# Fitting a nanobody to ribosomal protein uL18

How can one binder suit both exposed nonpolar side chains and a cluster of charges? This site on large ribosomal subunit protein uL18 combines the two: its strands mix aromatic, aliphatic and polar groups, while a helix carries lysines and acidic residues.

The target sequence is: MNTKRVLRTKRKLRIRAKISGTGERPRLSVYRSNNAIEVQAIDDTKQVTVAFAHVFTKNTAGARQAGADVAKKLIELGITRVIFDRGGYRYHGVIKALADAAREGGLKF

The starting nanobody is: QVQLQESGGGLVQPGSSLRLSCAASGFSSDAEYEAWVRQAPGKGPEWVSSIYVIRGYPWYATSVKGRFSISRDNPSKTLYLQMNSLRPEDSAVYYCARYDFHRGHGPRVYRGQGTQVTVSS

Structure prediction before any mutation:
């Protein structure tokens, strides 16, 4: 078992205990796969994803694109306020780039 | 036994139109998000368009906005991509994709085998 993955999972669980999204203020949840960055905007009260972005590169440019894409989709749906859930990831690099682009796209958090 | 099947591709001249279809079968629930993704030879996958099924909201890549139109017939669960004013750079294998979300986890992604679109004089 990869020690970094276990520690990230433990941090993610602690954060989720304090954070819950709604339809009016969904939770932005970031997932990094082998070749992609994925961002869901989640209404936890209804257990639905209200917006989603999937970008096929993992670097900071891809992260900025994912943040911009999800922000555009939410703004078009009339949603401007979100809760940012870094998913147990540390707040720099790819995660920060994504969050910065989402703010630049008009999201408030 | 779930399946997505794309159809409607072909060889056409620049400026032509094509309509792609994607039939879904075997799913026990309706989709939340569906998308068209294309991949040209030697290039990575490129998102083309997506639709938020519940609200019918479409989104488009800048490269296709104004030329392509995504739609869905919700009763038949069939996704469409109307492609107008086709250009040689639109040549690619086009895949439909369905995203089934599991909250707190990455999505389960389904994709068909693709349909070839070739735009050549």
């Amino acid at each position: 078992m990869n020690t970094k993955r276990v520690l990230r999972t433990k941090r993610k669980l602690r954060i989720r205990a304090k954070i819950s999204g709604t339809g009016e203020r969904p939770r932005l949840s970031v997932y990094r796969s082998n070749n992609a960055i994925e961002v869901q905007a989640i209404d936890d009260t209804k257990q639905v994803t209200v917006a989603f972005a999937h970008v096929f590169t993992k670097n900071t440019a891809g992260a900025r694109q994912a943040g911009a894409d999800v922000a555009k989709k939410l703004i078009e749906l009339g949603i401007t306020r979100v809760i940012f859930d870094r998913g147990g990831y540390r707040y720099h690099g790819v995660i920060k780039a994504l969050a910065d682009a989402a703010r630049e796209g008009g999201l408030k958090f | 036994q779930v399946q997505l099947q794309e159809s409607g591709g072909g060889l056409v001249q620049p400026g032509s139109s094509l309509r792609l279809s994607c039939a879904a079968s075997g799913f026990s629930s309706d989709a939340e998000y569906e998308a068209w993704v294309r991949q040209a030879p030697g290039k990575g996958p490129e998102w083309v368009s997506s639709i938020y099924v519940i609200r019918g909201y479409p989104w488009y890549a800048t490269s296709v906005k104004g030329r392509f139109s995504i739609s869905r017939d919700n009763p038949s669960k069939t996704l469409y991509l109307q492609m107008n004013s086709l250009r040689p750079e639109d040549s690619a294998v086009y895949y439909c994709a369905r995203y089934d979300f599991h909250r707190g986890h990455g999505p389960r992604v389904y994709r068909g085998q693709g349909t070839q679109v070739t735009v050549s004089s």

All structures and binding effects here are computed, so experiments might show something different. Numbering is sequential along each chain, without an antibody scheme. Each candidate modifies the working design, the best so far, and its replacements carry forward only if predicted binding is stronger.

## CDR1, CDR3 and the target's strands

What does Ala31→Met do in CDR1? Predicted binding is weaker. The alanine has no steady target contact, and with methionine the complex cannot be modelled reliably, so contacts do not explain the loss.

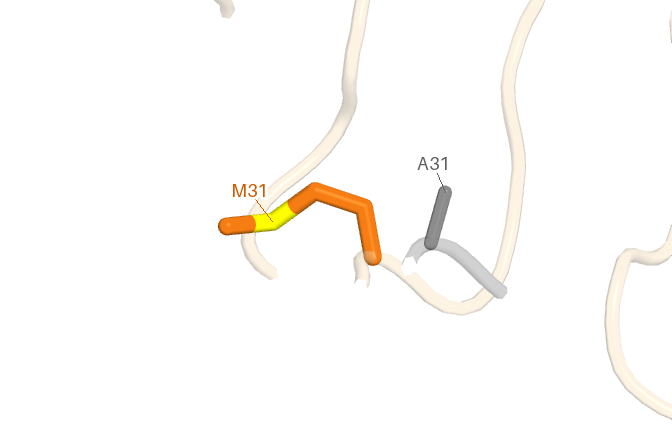
Ala31→Met, with no target residue near enough to draw; close-ups show old side chains in gray, new ones in orange and target residues in blue. In every panel, a dashed line is a polar contact in that particular model; the text follows the consensus of the predictions, so the two can differ.

How does Arg103→Pro fare in CDR3? Predicted binding is essentially unchanged, so arginine stays. It lies against target Ile42, Gln47 and Val48 and hydrogen-bonds to the Gln47 backbone. Proline gives all this up, perhaps offset by a new backbone hydrogen bond from binder His105 to target Tyr31.

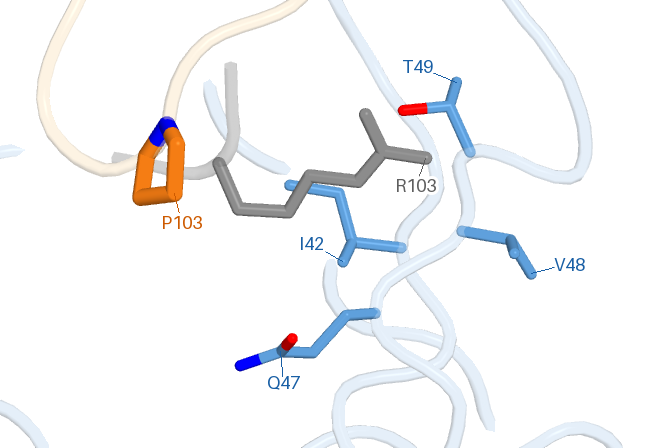
Arg103→Pro beside target Ile42, Gln47 and Val48.

What follows from Tyr99→Phe in CDR3? It is predicted to destabilize the complex. Tyrosine rests against target Phe52 and His54 and hydrogen-bonds to the histidine. Losing its hydroxyl may cost that bond, though the candidate's placement is too uncertain to tell.

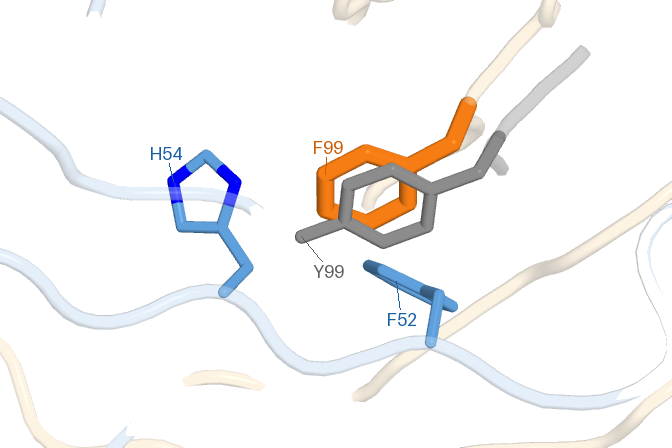
Tyr99→Phe beside target Phe52 and His54.

## The three CDRs across strands and helix

What if Tyr33→Ile, Arg55→Lys and Phe101→Tyr change one residue in each CDR? Predicted binding is far weaker, with no dependable arrangement of the partners. Isoleucine cannot reproduce Tyr33's hydrogen bonds to the backbone of target Val50 and Phe52. Beforehand, Arg55 grazes target Leu77 and Phe101 meets target Gln40, Thr49 and Phe52, so any of the three could contribute.

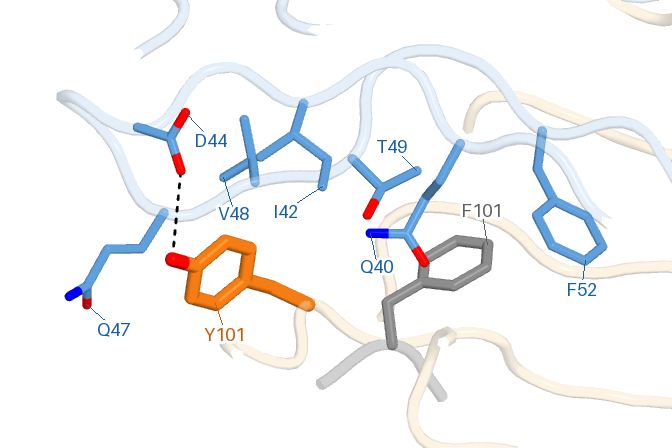
Phe101→Tyr among target residues including Gln40, Thr49 and Phe52.

How does Tyr52→Arg in CDR2 combine with Tyr99→Leu and Gly106→Gln in CDR3? The set is predicted to destabilize the complex greatly, and no clear binding mode emerges. Binder Tyr52 and Gly106 have only glancing contacts to lose. Removing the Tyr99 ring from target Phe52 and His54 is one plausible cause, but it is not isolated.

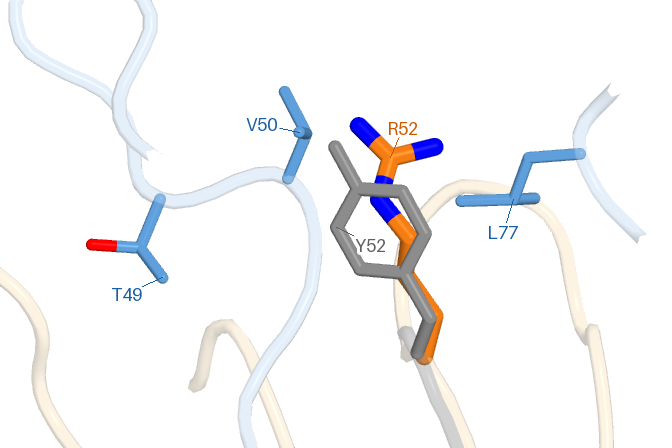
Tyr52→Arg laid onto the earlier pose, near target Thr49, Val50 and Leu77.

What about Tyr33→Glu, Tyr52→Leu and Gly106→Pro, again one per CDR? Predicted binding is stronger, and all three enter the working design. Glu33 trades tyrosine's strand contacts for a salt bridge to target Lys73, which also gains a hydrogen bond from binder Ser50. Leu52 only brushes target Val50, while Pro106 settles against target Tyr31, which glycine hardly reached. Charge pairing and a stiffer loop may outweigh binder Arg103's lost hydrogen bond and reduced packing.

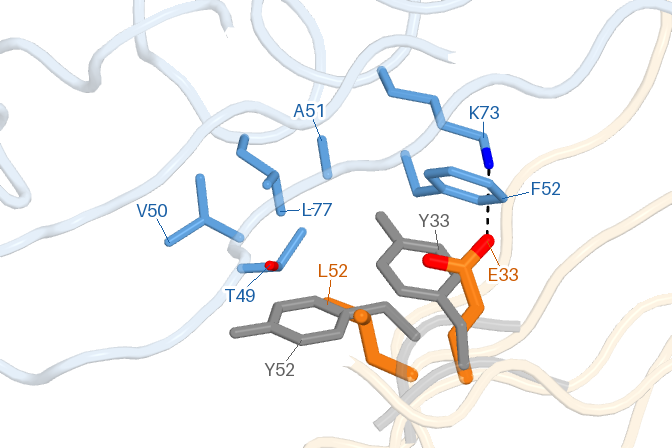
Tyr33→Glu and Tyr52→Leu with target Val50, Phe52 and Lys73.

## CDR3 along the sheet

What does Arg103→Pro do in this altered CDR3? It is now predicted to stabilize the complex and is kept. Arginine here packs only against target Gln47, whereas proline's compact nonpolar ring reaches Ile42, Gln47 and Val48. Unlike before, arginine has little to lose and proline finds partners, which suggests why the same replacement has a different effect.

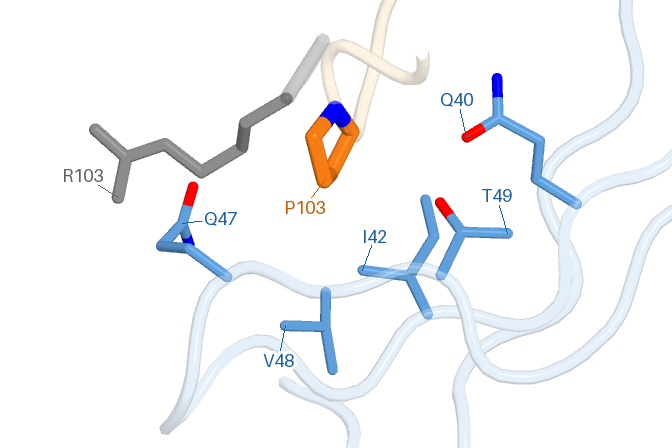
Arg103→Pro with target Ile42, Gln47 and Val48.

What happens when Arg55→Thr in CDR2 accompanies the CDR3 reversions Pro103→Arg and Pro106→Gly? Weaker binding is predicted. Thr55 loses a faint contact with target Leu77, and Arg103 still meets target Ile42 and Val48 while bonding to Thr49. Gly106 only skims target Tyr31. Without its two added prolines, the loop may be less well organized.

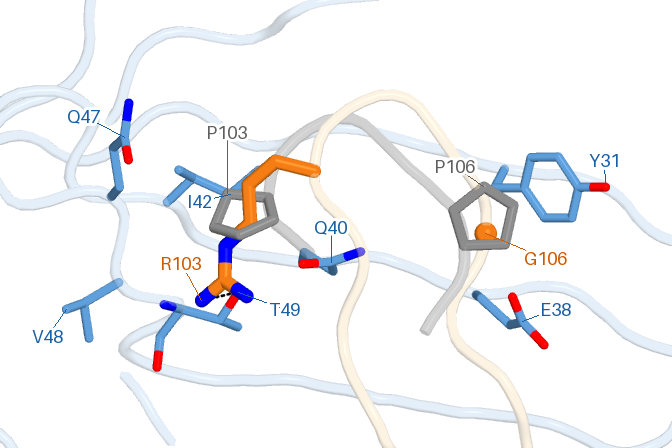
Pro103→Arg and Pro106→Gly near target Tyr31, Ile42, Val48 and Thr49.

How does CDR3 respond to Pro107→Ala? Predicted binding is stronger, so alanine joins the working design. It preserves proline's contact with target Phe52 and adds a backbone hydrogen bond to target Glu38, plausibly through the amide hydrogen that proline lacks. Elsewhere, binder Trp47 gains target Asp69 and binder Val109 gains target His54 and Phe56, although binder Tyr99 loses its hydrogen bond.

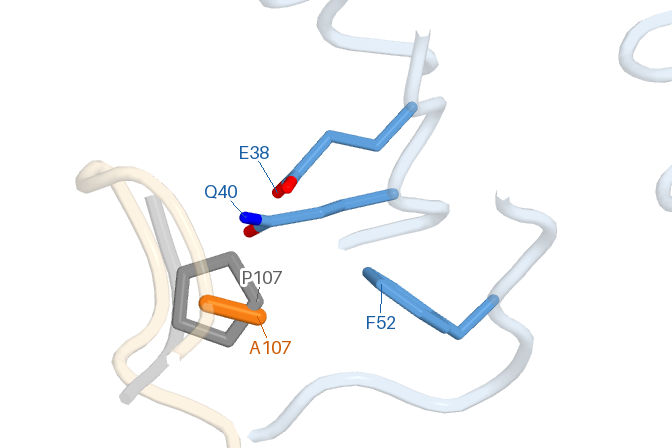
Pro107→Ala beside target Glu38, Gln40 and Phe52.

## CDR1 and the length of CDR3

What does Ala31→Met do in CDR1 of this working design? Again it is predicted to destabilize the complex. Methionine reaches target Val48 where alanine had no steady partner, so the contacts leave the result unexplained.

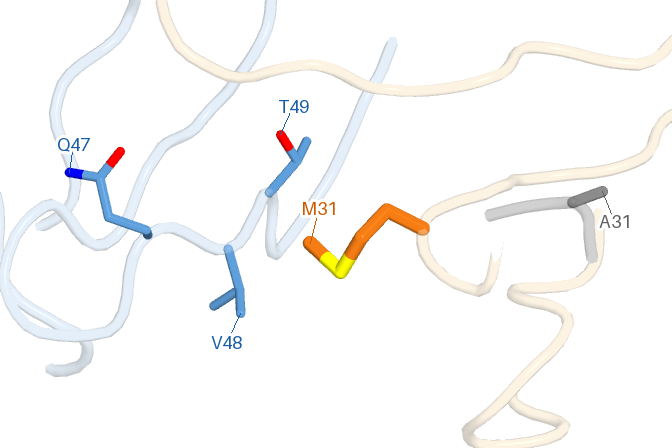
Ala31→Met near target Gln47, Val48 and Thr49, with the old binder laid onto the new pose.

What comes of Tyr99→Trp, Pro103→Thr and Val109→His, all in CDR3? Predicted binding is much weaker. Trp99 still meets target Phe52 and His54, but Thr103 loses target Gln47 and Val48, and His109 keeps target Phe56 without His54. Making two nonpolar packing residues polar may be part of the cost.

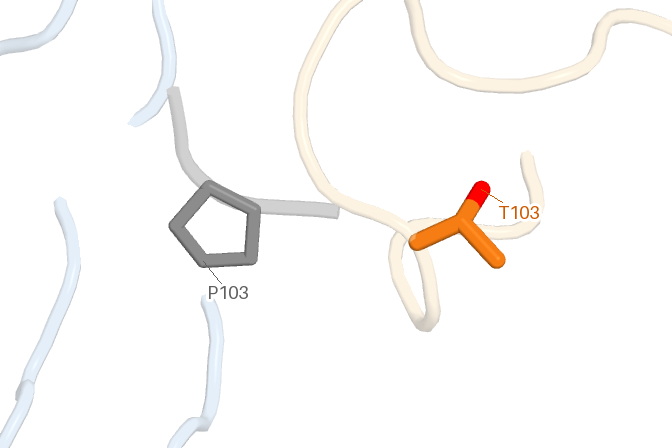
Pro103→Thr, with the old binder laid onto the new pose and no target residue near enough to draw.

And His102→Gln, His105→Arg and Val109→Tyr in the same loop? Together they are predicted to destabilize the complex. Position 102 stays marginal, and Tyr109 touches the same target residues as valine. Arg105 keeps the backbone bond to target Gln40 but loses the one to Tyr31, a possible contributor among several shifts.

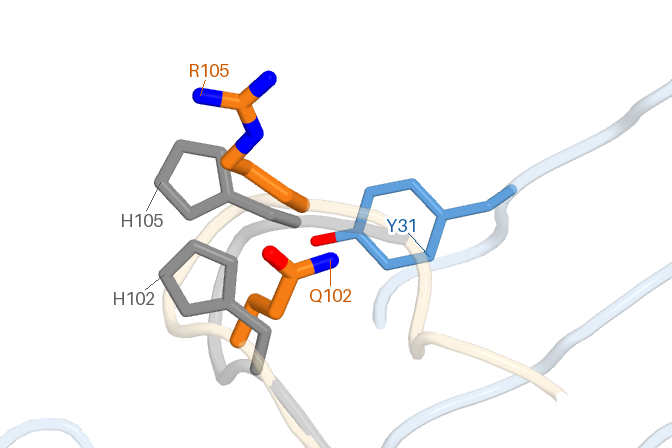
His105→Arg and His102→Gln with target Tyr31.

What is the effect of Ala107→Asp in CDR3? Far weaker binding is predicted, and the nanobody cannot be placed with confidence. Alanine lies against target Phe52 and bonds through its backbone to target Glu38. Aspartate would probably put a negative charge beside both a nonpolar ring and another acid.

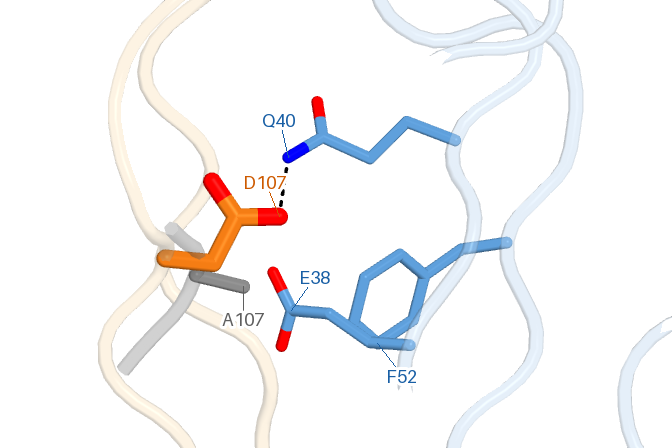
Ala107→Asp beside target Glu38, Gln40 and Phe52.

Where do Tyr99→Asn, Phe101→Ile and Gly104→Glu take CDR3? They are predicted to destabilize the complex severely. The nanobody sits differently, with Asn99 bonding to target Lys18. Ile101 loses phenylalanine's contacts with target Thr49 and Phe52, and Glu104 loses glycine's backbone bond to target Tyr31. No single cause can be separated out.

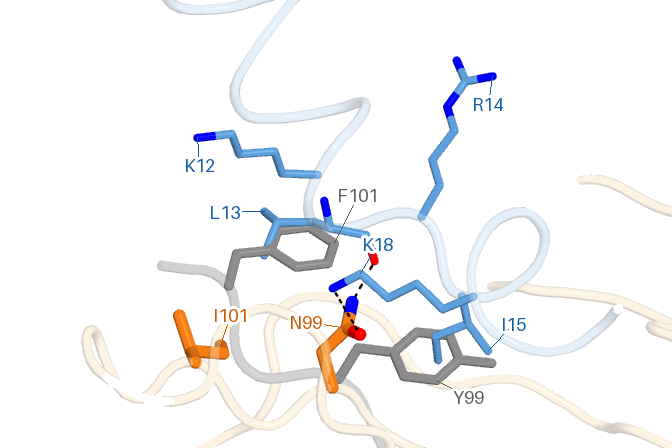
Tyr99→Asn and Phe101→Ile near target Ile15 and Lys18, with the old binder laid onto the new pose.

## CDR2 and the helix

How does Ser50→Tyr fare in CDR2? Predicted binding is far weaker, and the modelled arrangement is unreliable. Serine's small side chain hydrogen-bonds to target Lys73. Tyrosine carries its hydroxyl much farther out, and its ring may crowd that lysine.

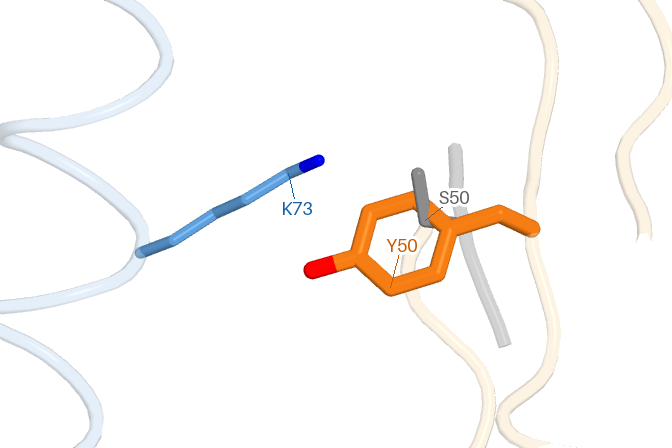
Ser50→Tyr beside target Lys73.

What if Ser50→Phe and Tyr57→Phe in CDR2 come with Phe101→Leu in CDR3? A large destabilization is predicted, again without a trustworthy structure. The original residues contact target Lys73, Leu77, and Thr49 with Phe52, respectively. Another ring at position 50 fits the crowding explanation, though this candidate does not isolate it.

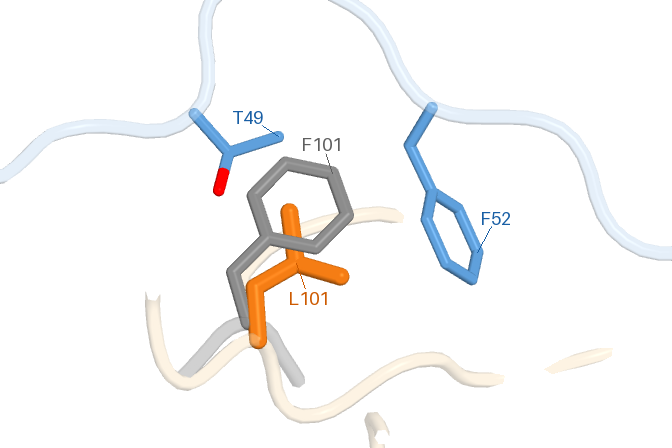
Phe101→Leu beside target Thr49 and Phe52.

## The middle of CDR3

What do His102→Arg, Pro103→Arg and Pro106→Gly do together? Predicted binding is weaker. Position 102 still just grazes target Gln40, Arg103 loses target Val48, and Gly106 scarcely reaches target Tyr31. Backbone bonds from binder Gly104 and His105 to that tyrosine also vanish, suggesting that the prolines help position this stretch.

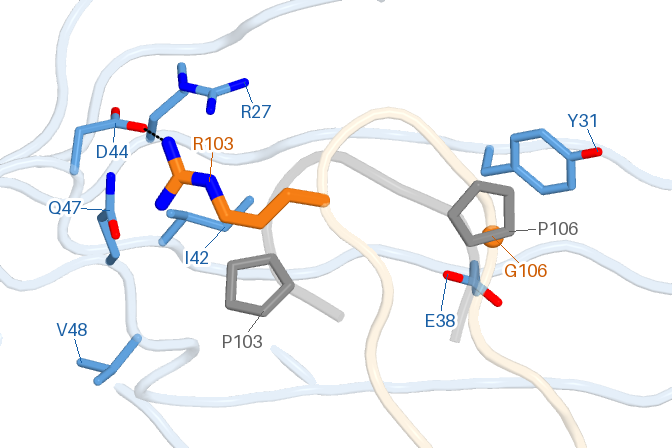
Pro103→Arg and Pro106→Gly near target Tyr31, Glu38, Gln47 and Val48.

What about Gly104→Phe alone? It is predicted to destabilize the complex. The backbone bond to target Tyr31 survives, but neighboring binder Pro103 loses target Val48. The loop may favor glycine's small size or conformational freedom here.

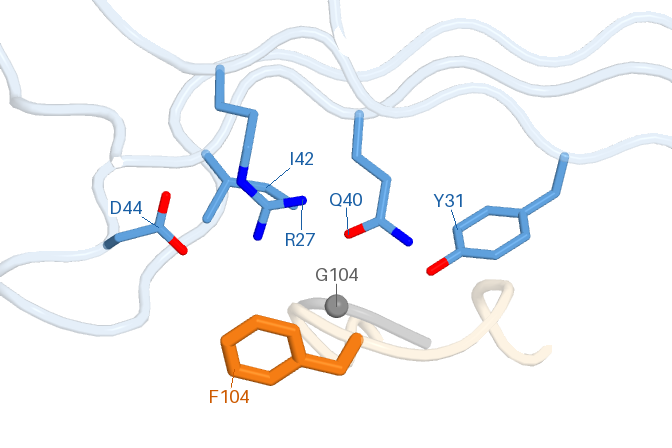
Gly104→Phe near target Arg27, Tyr31 and Ile42.

How does Ser28→Thr in CDR1 combine with Asp100→Glu and Phe101→Leu in CDR3? Predicted binding is stronger, and all three are kept. Positions 28 and 100 have no steady target contact before or after, while leucine meets target Thr49 and Phe52 as phenylalanine did. The contacts do not explain the gain, but position 101 apparently needs no aromatic ring.

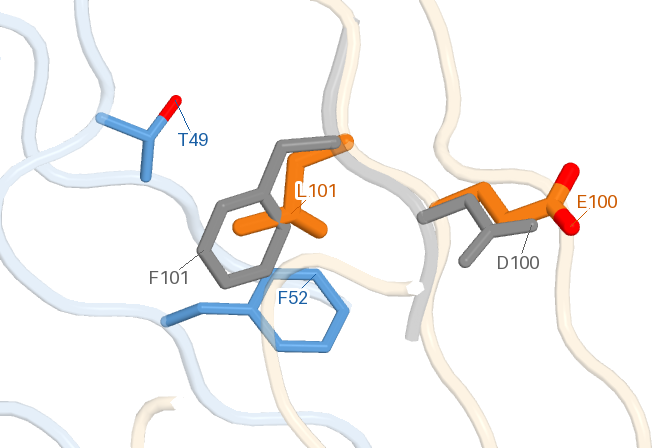
Phe101→Leu and Asp100→Glu with target Thr49 and Phe52.

## The whole interface

The best design overall is: QVQLQESGGGLVQPGSSLRLSCAASGFTSDAEEEAWVRQAPGKGPEWVSSILVIRGYPWYATSVKGRFSISRDNPSKTLYLQMNSLRPEDSAVYYCARYELHPGHPARVYRGQGTQVTVSS

It carries Ser28→Thr, Tyr33→Glu, Tyr52→Leu, Asp100→Glu, Phe101→Leu, Arg103→Pro, Gly106→Pro and Pro107→Ala. Its predicted binding is far stronger than the starting nanobody's, and its interface is modelled with confidence.

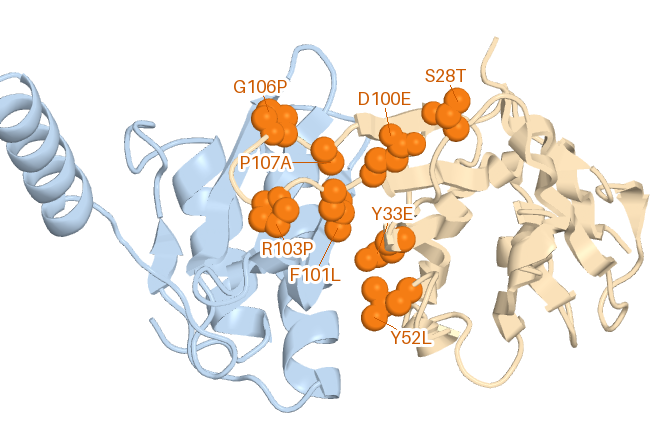
The final complex, with the target in pale blue, the binder in pale orange and side chains that differ from the start as orange spheres.

What does this target want from a binder? At the helix, the predictions favor an acid at binder position 33 and a small hydrogen-bonding residue at 50, both engaging target Lys73. Binder Trp47, Tyr57 and Trp59 supply aromatic packing along the helix, and binder Thr62 bonds to target Lys72.

Across the sheet, they favor tyrosine at 99 and modest nonpolar side chains at 101, 107 and 109, together covering target Thr49, Phe52, His54 and the nearby loop residue Phe56. In this setting, prolines at 103 and 106 pack well, with glycine at 104 between them, while the CDR3 backbone bonds to target Tyr31, Glu38 and Gln40.

The clearest things to avoid, according to the predictions, are a bulky ring at binder position 50 and aspartate at 107. Methionine at 31 and phenylalanine at 99 or 104 are also disfavored.